# Nanobody variants against ThiS

The target is thiamine biosynthesis protein ThiS from Betaproteobacteria: MIAAHINGTIRQVETGTTIFNLVKDLDIAHKKIALEINGEIIPHSQFESRILQDGDQIEIVTAVGGG

Starting nanobody, numbered sequentially along the chain: QVQLVESGGGSVQAGGSLRLSCAASGNTDSIKFMGWFRQAPGKEREGVAALSSSGRITYYADSVKGRFTVSLDNAKNTVYLQMNSLKPEDTALYYCAATERFMLDGLLEEEKYKYWGQGTQVTVSA

Predicted complex (target, then binder):
């Protein structure tokens, strides 16, 4: 387990978890989302390859627009 | 419909350990998160621990971090709460809960959880 800060709360996450795994477990993989790690925007093309690290500061914003 | 049944409660002396179990049955494939809550006499129910249905994400209340561990047995649809270094202030009725909701935040907010067990009593004596 590693500790990751996700939208203001520290959560324990299984070692080896990718951004793709994270968004799937939070049930937001089907939504239009923007994701930052440590202040840097992570493009969707990196979701399957970026492994969460201990101490990562993750901010996730989901689209709330019309339609 | 999901049914939750807790077990494993009991009495122990301070510093002791207990392991709670929560057996889930019914339409469990729809569950996204499960959690443990507790209610001490005269207090509001509070969240203790939560985990995603995959087991990859866990979260703990500050008061139990480092002492309690939540885990999942997917083969049996059973969630465990291992409670170590128990204190008298851990005395409470412990509830298992589950939700079909998206859980980007608020993992320990009881209003986010739809299904509830009957509770199992934990008593920790000084």
């Amino acid at each position: 387990m590693i500790a990751a800060h996700i939208n203001g709360t520290i959560r324990q996450v299984e070692t080896g978890t990718t951004i793709f795994n994270l968004v799937k477990d939070l049930d937001i993989a089907h939504k239009k989302i923007a994701l930052e790690i440590n202040g840097e925007i992570i493009p969707h093309s990196q979701f399957e390859s970026r492994i969460l690290q201990d101490g990562d500061q993750i901010e996730i914003v989901t689209a709330v627009g019309g339609g | 419909q999901v049914q939750l049944v807790e077990s494993g409660g009991g009495s122990v002396q301070a510093g002791g350990s207990l392991r709670l179990s929560c057996a889930a049955s019914g339409n469990t494939d729809s569950i996204k998160f499960m959690g443990w809550f507790r209610q001490a006499p005269g207090k509001e129910r509070e969240g203790v621990a939560a985990l995603s249905s995959s087991g990859r994400i866990t979260y703990y209340a500050d008061s139990v971090k480092g002492r309690f561990t939540v885990s999942l047995d997917n083969a049996k649809n059973t969630v465990y709460l291992q409670m170590n270094s128990l204190k008298p202030e851990d005395t409470a009725l412990y509830y298992c809960a589950a939700t079909e909701r998206f859980m980007l935040d608020g993992l320990l907010e009881e209003e986010k959880y739809k299904y509830w067990g009957q509770g199992t009593q934990v008593t920790v004596s000084a």

All structures and outcomes here come from computational prediction, not measurement, and real binding may differ.

1. Arg56Leu in CDR2 and Leu104Phe in CDR3 are made together in the starting nanobody. This is the first template, meaning the best design so far, and since it has no reliable placement on the target, neither old residue has known contacts. Grafting the pair onto it loosens the predicted grip. The variant has no settled position either, so contacts cannot explain the decline.

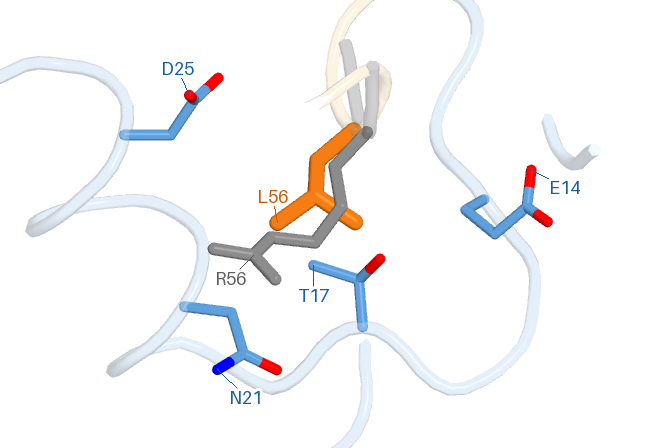
Arg56Leu near target Glu14, Thr17, Asn21 and Asp25, with the old side chain gray, the new one orange and target residues blue. In every panel, a dashed line is a polar contact in that particular model; some don't hold up in repeat predictions, and the text doesn't count them.

2. Thr58Met replaces a short, branched CDR2 residue, which has no assignable partner yet, with a long, flexible one. In a word, the predicted effect is neutral. The complex remains undefined and the template stays.

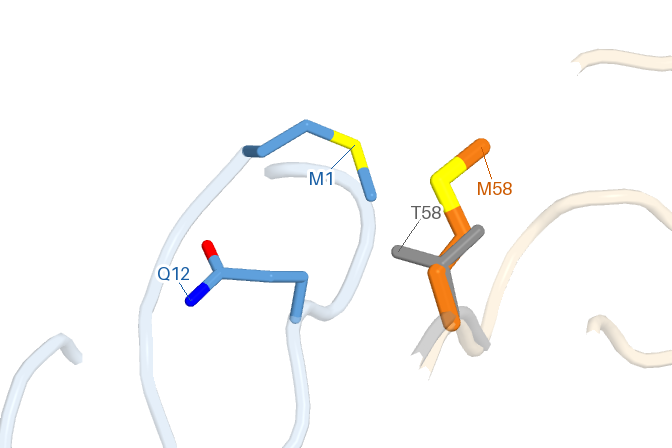
Thr58Met with target Met1 and Gln12.

3. Arg56His and Ile57Arg move a positive charge one step along CDR2, where the template's contacts are still unknown. Once they are made, the nanobody is expected to hold the target more loosely. No dependable pose emerges to show why, and both are dropped.

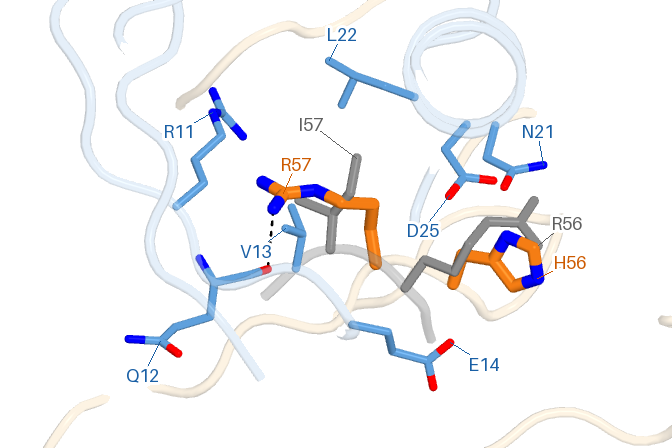
Arg56His and Ile57Arg beside target Arg11 to Glu14, Asn21, Leu22 and Asp25.

4. Ser54Thr adds a methyl group in CDR2, and Leu107Asp puts an acid in place of a hydrophobic CDR3 residue. Neither old residue has an established contact. Think of the pair as a large upgrade to predicted binding. The nanobody now adopts a well-defined pose: Thr54 hydrogen-bonds to and rests against Asp25 on the target's helix, while Asp107 forms a salt bridge with Arg11 on a target strand. These polar anchors may together fix its orientation, though their separate shares are unknown. The variant becomes the template.

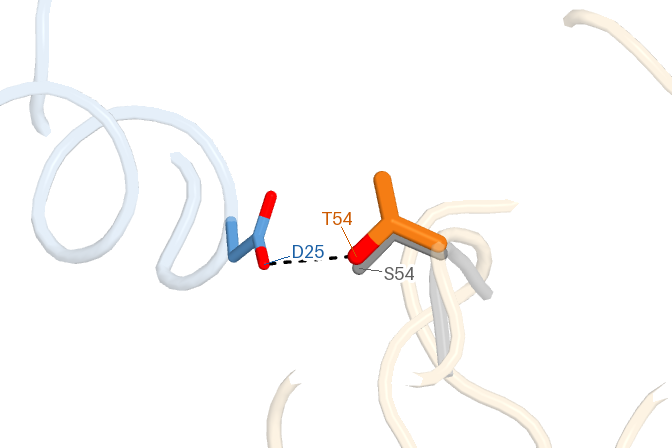
Ser54Thr next to target Asp25.

5. Leu104Phe is now made alone. In the template, this CDR3 leucine nestles against target Leu26, Ile28 and Ile60, and its backbone hydrogen-bonds to target Arg11. After the substitution, predicted affinity is lower. Phenylalanine keeps those contacts and also reaches target Asn7 and Thr62, but the nanobody's Phe102 comes off target Leu26. The ring probably fits this hydrophobic patch only at its neighbor's expense, so touching more residues brings no benefit.

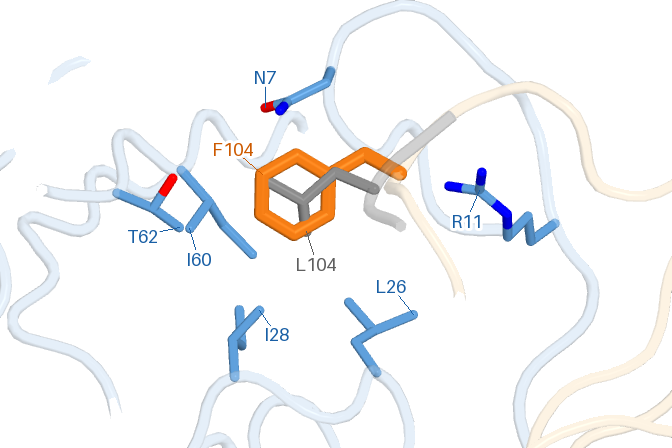
Leu104Phe among target Asn7, Arg11, Leu26, Ile28, Ile60 and Thr62.

6. Gly55Phe puts an aromatic ring at a CDR2 position that only grazes target Met1. Next to the template, the variant is predicted to bind far worse, and it has no reliable pose. Glycine may be needed because space is tight, or because the loop takes a backbone shape that other residues adopt poorly.

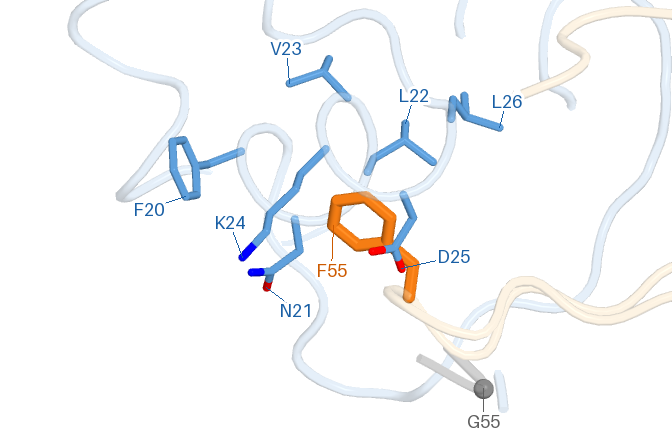
Gly55Phe laid onto the template's pose, with target Phe20 through Leu26.

7. Tyr59Met replaces a CDR2 ring that lies against Thr9 and Ile10 on the target's strand. Putting it into the template weakens the modelled grip. Methionine leaves both residues and leans on target Arg11 instead, and the nanobody's Leu104 loses its contact with target Ile28. A broad, flat ring seems to cover this strand better than a thin, flexible chain.

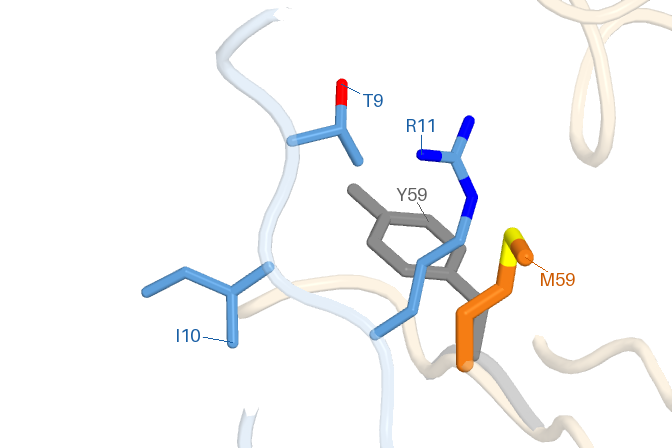
Tyr59Met with target Thr9, Ile10 and Arg11.

8. Thr54Ile and Arg56Tyr alter CDR2 residues that both engage target Asp25, the threonine through a hydrogen bond and the arginine through a salt bridge. Arg56 also lies against target Glu14, Thr17 and Asn21 and shares a backbone hydrogen bond with Glu14. Put briefly, the prediction is much worse. The defined pose disappears, plausibly because the target's acid is deprived of both a hydroxyl and a countercharge. Neither substitution can be blamed alone.

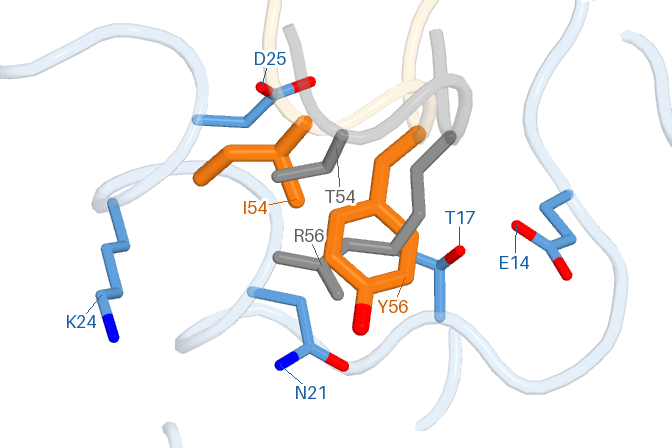
Arg56Tyr and Thr54Ile near target Glu14, Thr17, Asn21, Lys24 and Asp25.

9. Leu104Val shortens the CDR3 side chain that sits on target Leu26, Ile28 and Ile60. With it in place, the nanobody is expected to grip far more loosely than the template. Valine retains the backbone hydrogen bond to target Arg11 but packs only against target Asn7, apparently too short to reach the hydrophobic patch. Taken with variant 5, this suggests that leucine is the size that fits, and that falling short costs more than extra bulk.

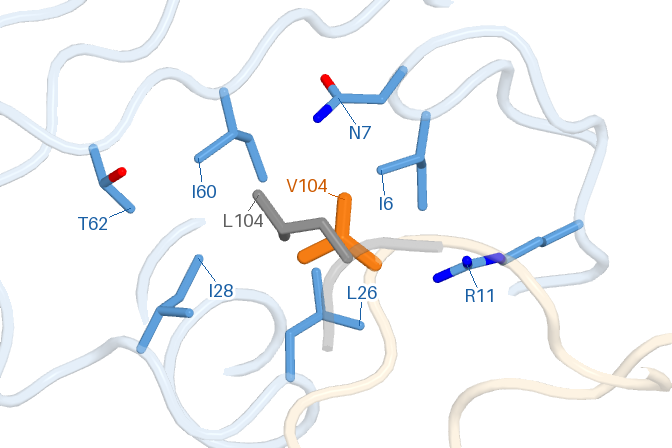
Leu104Val with target Ile6, Asn7, Arg11, Leu26, Ile28, Ile60 and Thr62.

10. Lys32His changes a CDR1 residue that rests against Asp27 in a target loop. It counts as an upgrade to predicted binding. Histidine keeps that contact and hydrogen-bonds to the backbone of target Lys24 and Asp25. Meanwhile, the nanobody's Leu104 trades its packing on target Leu26 for a bond between their backbones. Carbonyls near the end of a helix often lack partners, and the compact polar ring probably serves them better than a mobile lysine. This variant is the new template.

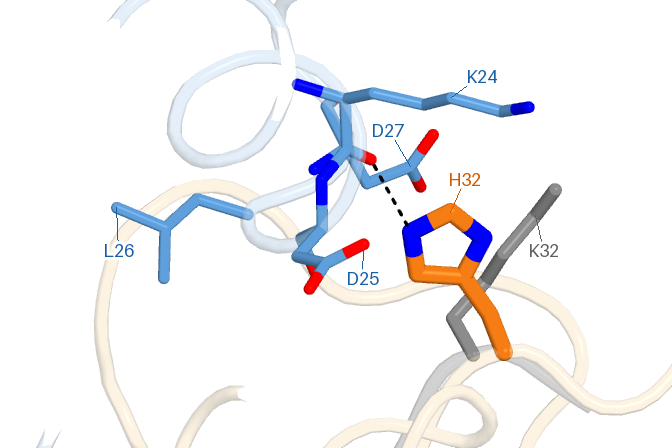
Lys32His beside target Lys24, Asp25, Leu26 and Asp27.

11. Leu104Phe and Asp107Leu are combined in CDR3. Leu104 touches target Ile28 and Ile60 and makes backbone hydrogen bonds with Arg11 and Leu26, while Asp107 pairs with the charge of target Arg11. After these substitutions, computed affinity is far lower, and the nanobody no longer settles in one place. Phe104 alone left a pose intact in variant 5, which points to the lost salt bridge as a contributor, although that comparison uses an earlier template.

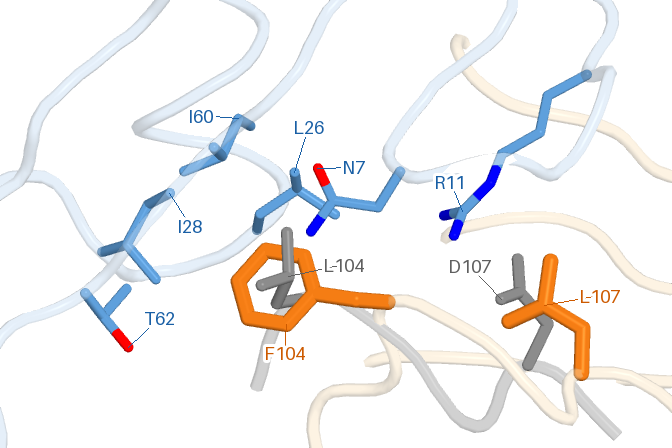
Leu104Phe and Asp107Leu near target Asn7, Arg11, Leu26, Ile28, Ile60 and Thr62.

12. Thr58Met is tried on the current template, where the CDR2 threonine's backbone hydrogen-bonds to that of target Gln12. Compared with the template, the variant is predicted to bind much worse. The backbone bond survives, methionine reaches target Met1, and the nanobody's Tyr60 meets target Gln12. Elsewhere, however, Ser52 loses its hydrogen bond to target Asp25, Phe102 its backbone bond to target Asp27, and Met103 its packing on target Lys31. The longer side chain may shift the whole nanobody, a cost that could not show in variant 2, which had no defined pose to disturb.

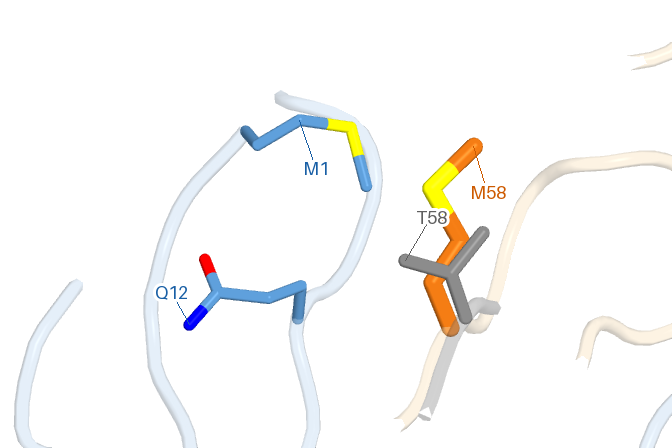
Thr58Met with target Met1 and Gln12.

13. Arg56Lys in CDR2 and Met103Leu in CDR3 are both conservative substitutions. Arg56 bridges to target Asp25 and lies along Glu14, Thr17 and Asn21, and Met103 rests on target Lys31. Grafting them onto the template greatly loosens the predicted grip, leaving no trustworthy pose. Lysine keeps the charge but lacks arginine's flat, multiply hydrogen-bonding head, which may matter here. The branched leucine could also be responsible.

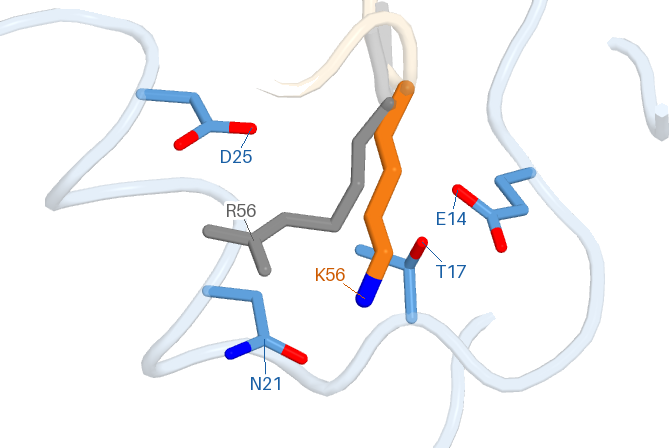
Arg56Lys laid onto the template's pose, with target Glu14, Thr17, Asn21 and Asp25.

14. Gly55Gln gives a polar side chain to the CDR2 glycine, which just brushes target Met1 and Glu14. In short, the predicted result is far worse, with the pose again lost. Since polar glutamine and aromatic phenylalanine fare alike, the position probably depends on glycine's small size or backbone freedom, something its slight contacts would not reveal.

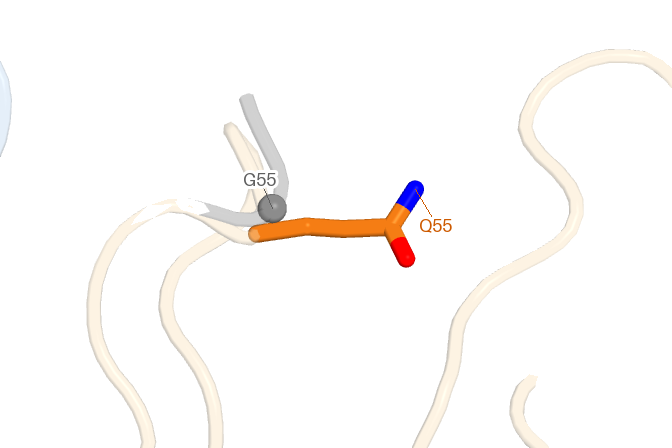
Gly55Gln, with no target residue close enough to be drawn.

15. Met103Glu places an acid at the CDR3 position that leans on Lys31 in a target loop. Once it is made, the nanobody is expected to grip more tightly than the template. Glutamate preserves the packing, adds a salt bridge to Lys31 and forms a backbone-to-backbone hydrogen bond with target Leu26. The nanobody's Tyr59 also gains contact with target Arg11. These gains apparently outweigh having the like charge of target Asp27 close by, and the variant becomes the template.

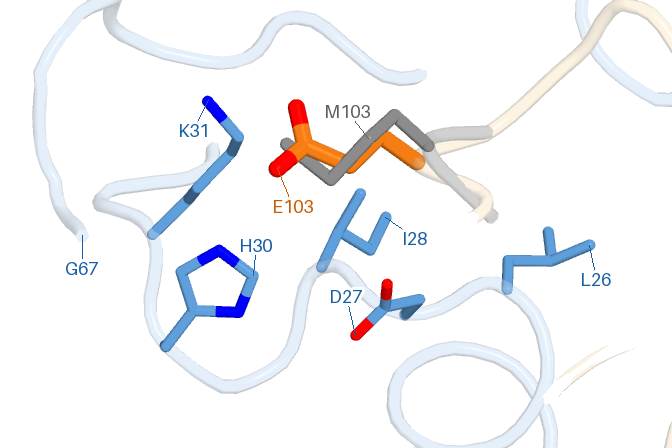
Met103Glu with target Leu26, Asp27, Ile28, His30, Lys31 and Gly67.

16. His32Phe and Glu103Met replace the CDR1 ring that bonds to the backbone of target Lys24 and Asp25, and the CDR3 acid paired with target Lys31. Think of them as a large downgrade to predicted binding. Phe32 still touches target Asp27 but cannot make histidine's hydrogen bonds, and Met103 finds no lasting partner. The nanobody's Ser52 also lets go of target Asp25, and Phe102 loses its backbone bond to target Asp27. Variant 15 suggests that giving up glutamate accounts for part of the drop, and the nonpolar ring probably adds to it.

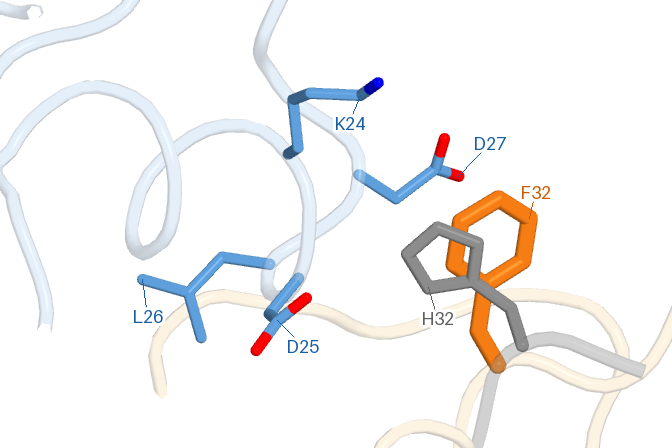
His32Phe beside target Lys24, Asp25, Leu26 and Asp27.

17. Phe33Ile changes a CDR1 residue that makes only glancing contact with target Asp25. After the substitution, predicted affinity is far lower. Isoleucine has no persistent contact with the target, and in CDR3, Phe102 slips off target Leu26 while Glu103 stops packing on target Lys31. The small direct contact hardly explains so large a loss, so the ring may work indirectly by supporting CDR3.

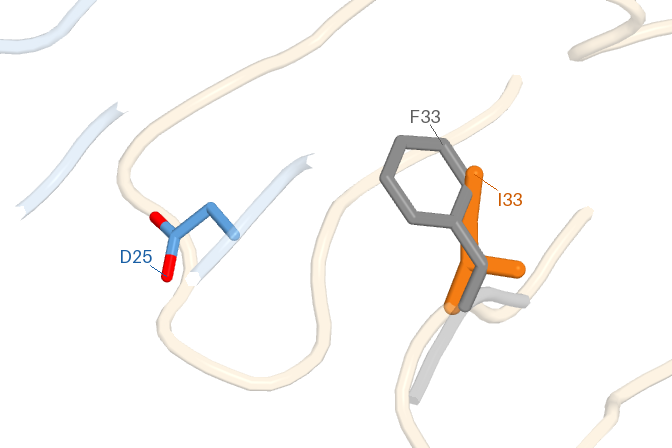
Phe33Ile near target Asp25.

The best design overall is variant 15, which carries Lys32His, Ser54Thr, Met103Glu and Leu107Asp. It has a confidently modelled interface and is predicted to bind far better than the starting nanobody.

Final sequence: QVQLVESGGGSVQAGGSLRLSCAASGNTDSIHFMGWFRQAPGKEREGVAALSSTGRITYYADSVKGRFTVSLDNAKNTVYLQMNSLKPEDTALYYCAATERFELDGDLEEEKYKYWGQGTQVTVSA

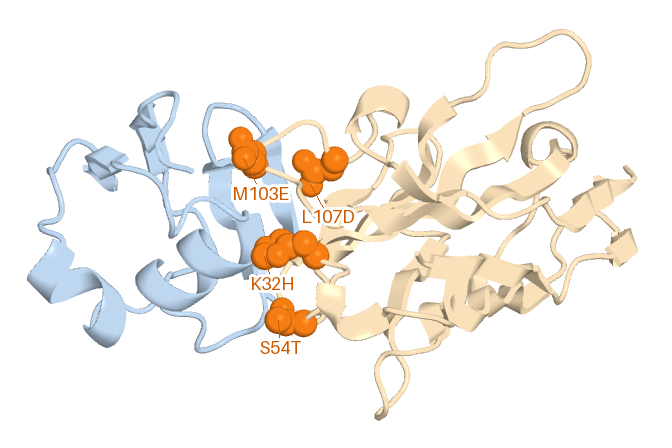
The final complex, with the target pale blue, the nanobody pale orange and the side chains that differ from the start as orange spheres.

Against ThiS, the predictions favor a binder that gives each charged residue around the site a suitable partner. Target Asp25 is met by the hydroxyls of Ser52 and Thr54 and by the charge of Arg56. Target Arg11 and Lys31 take acids at binder positions 107 and 103, and target Asp27 pairs with Arg101. A hydrogen-bonding histidine at position 32 suits the exposed backbone near the end of the target's helix, while the binder's own backbone bonds to target Gln12 and Glu14 from CDR2 and to Leu26 from CDR3.

The nonpolar contacts favor a matched shape: leucine at 104 for target Ile28 and Ile60, Phe102 and Ile57 over target Leu26, and tyrosine at 59 along the strand from target Thr9 to Arg11. The predictions argue against enlarging or shrinking Leu104, lengthening Thr58 to methionine, and replacing the polar anchors with hydrophobic residues. They also favor keeping Gly55 and Phe33, which hardly touch the target but appear to hold the binding loops in shape.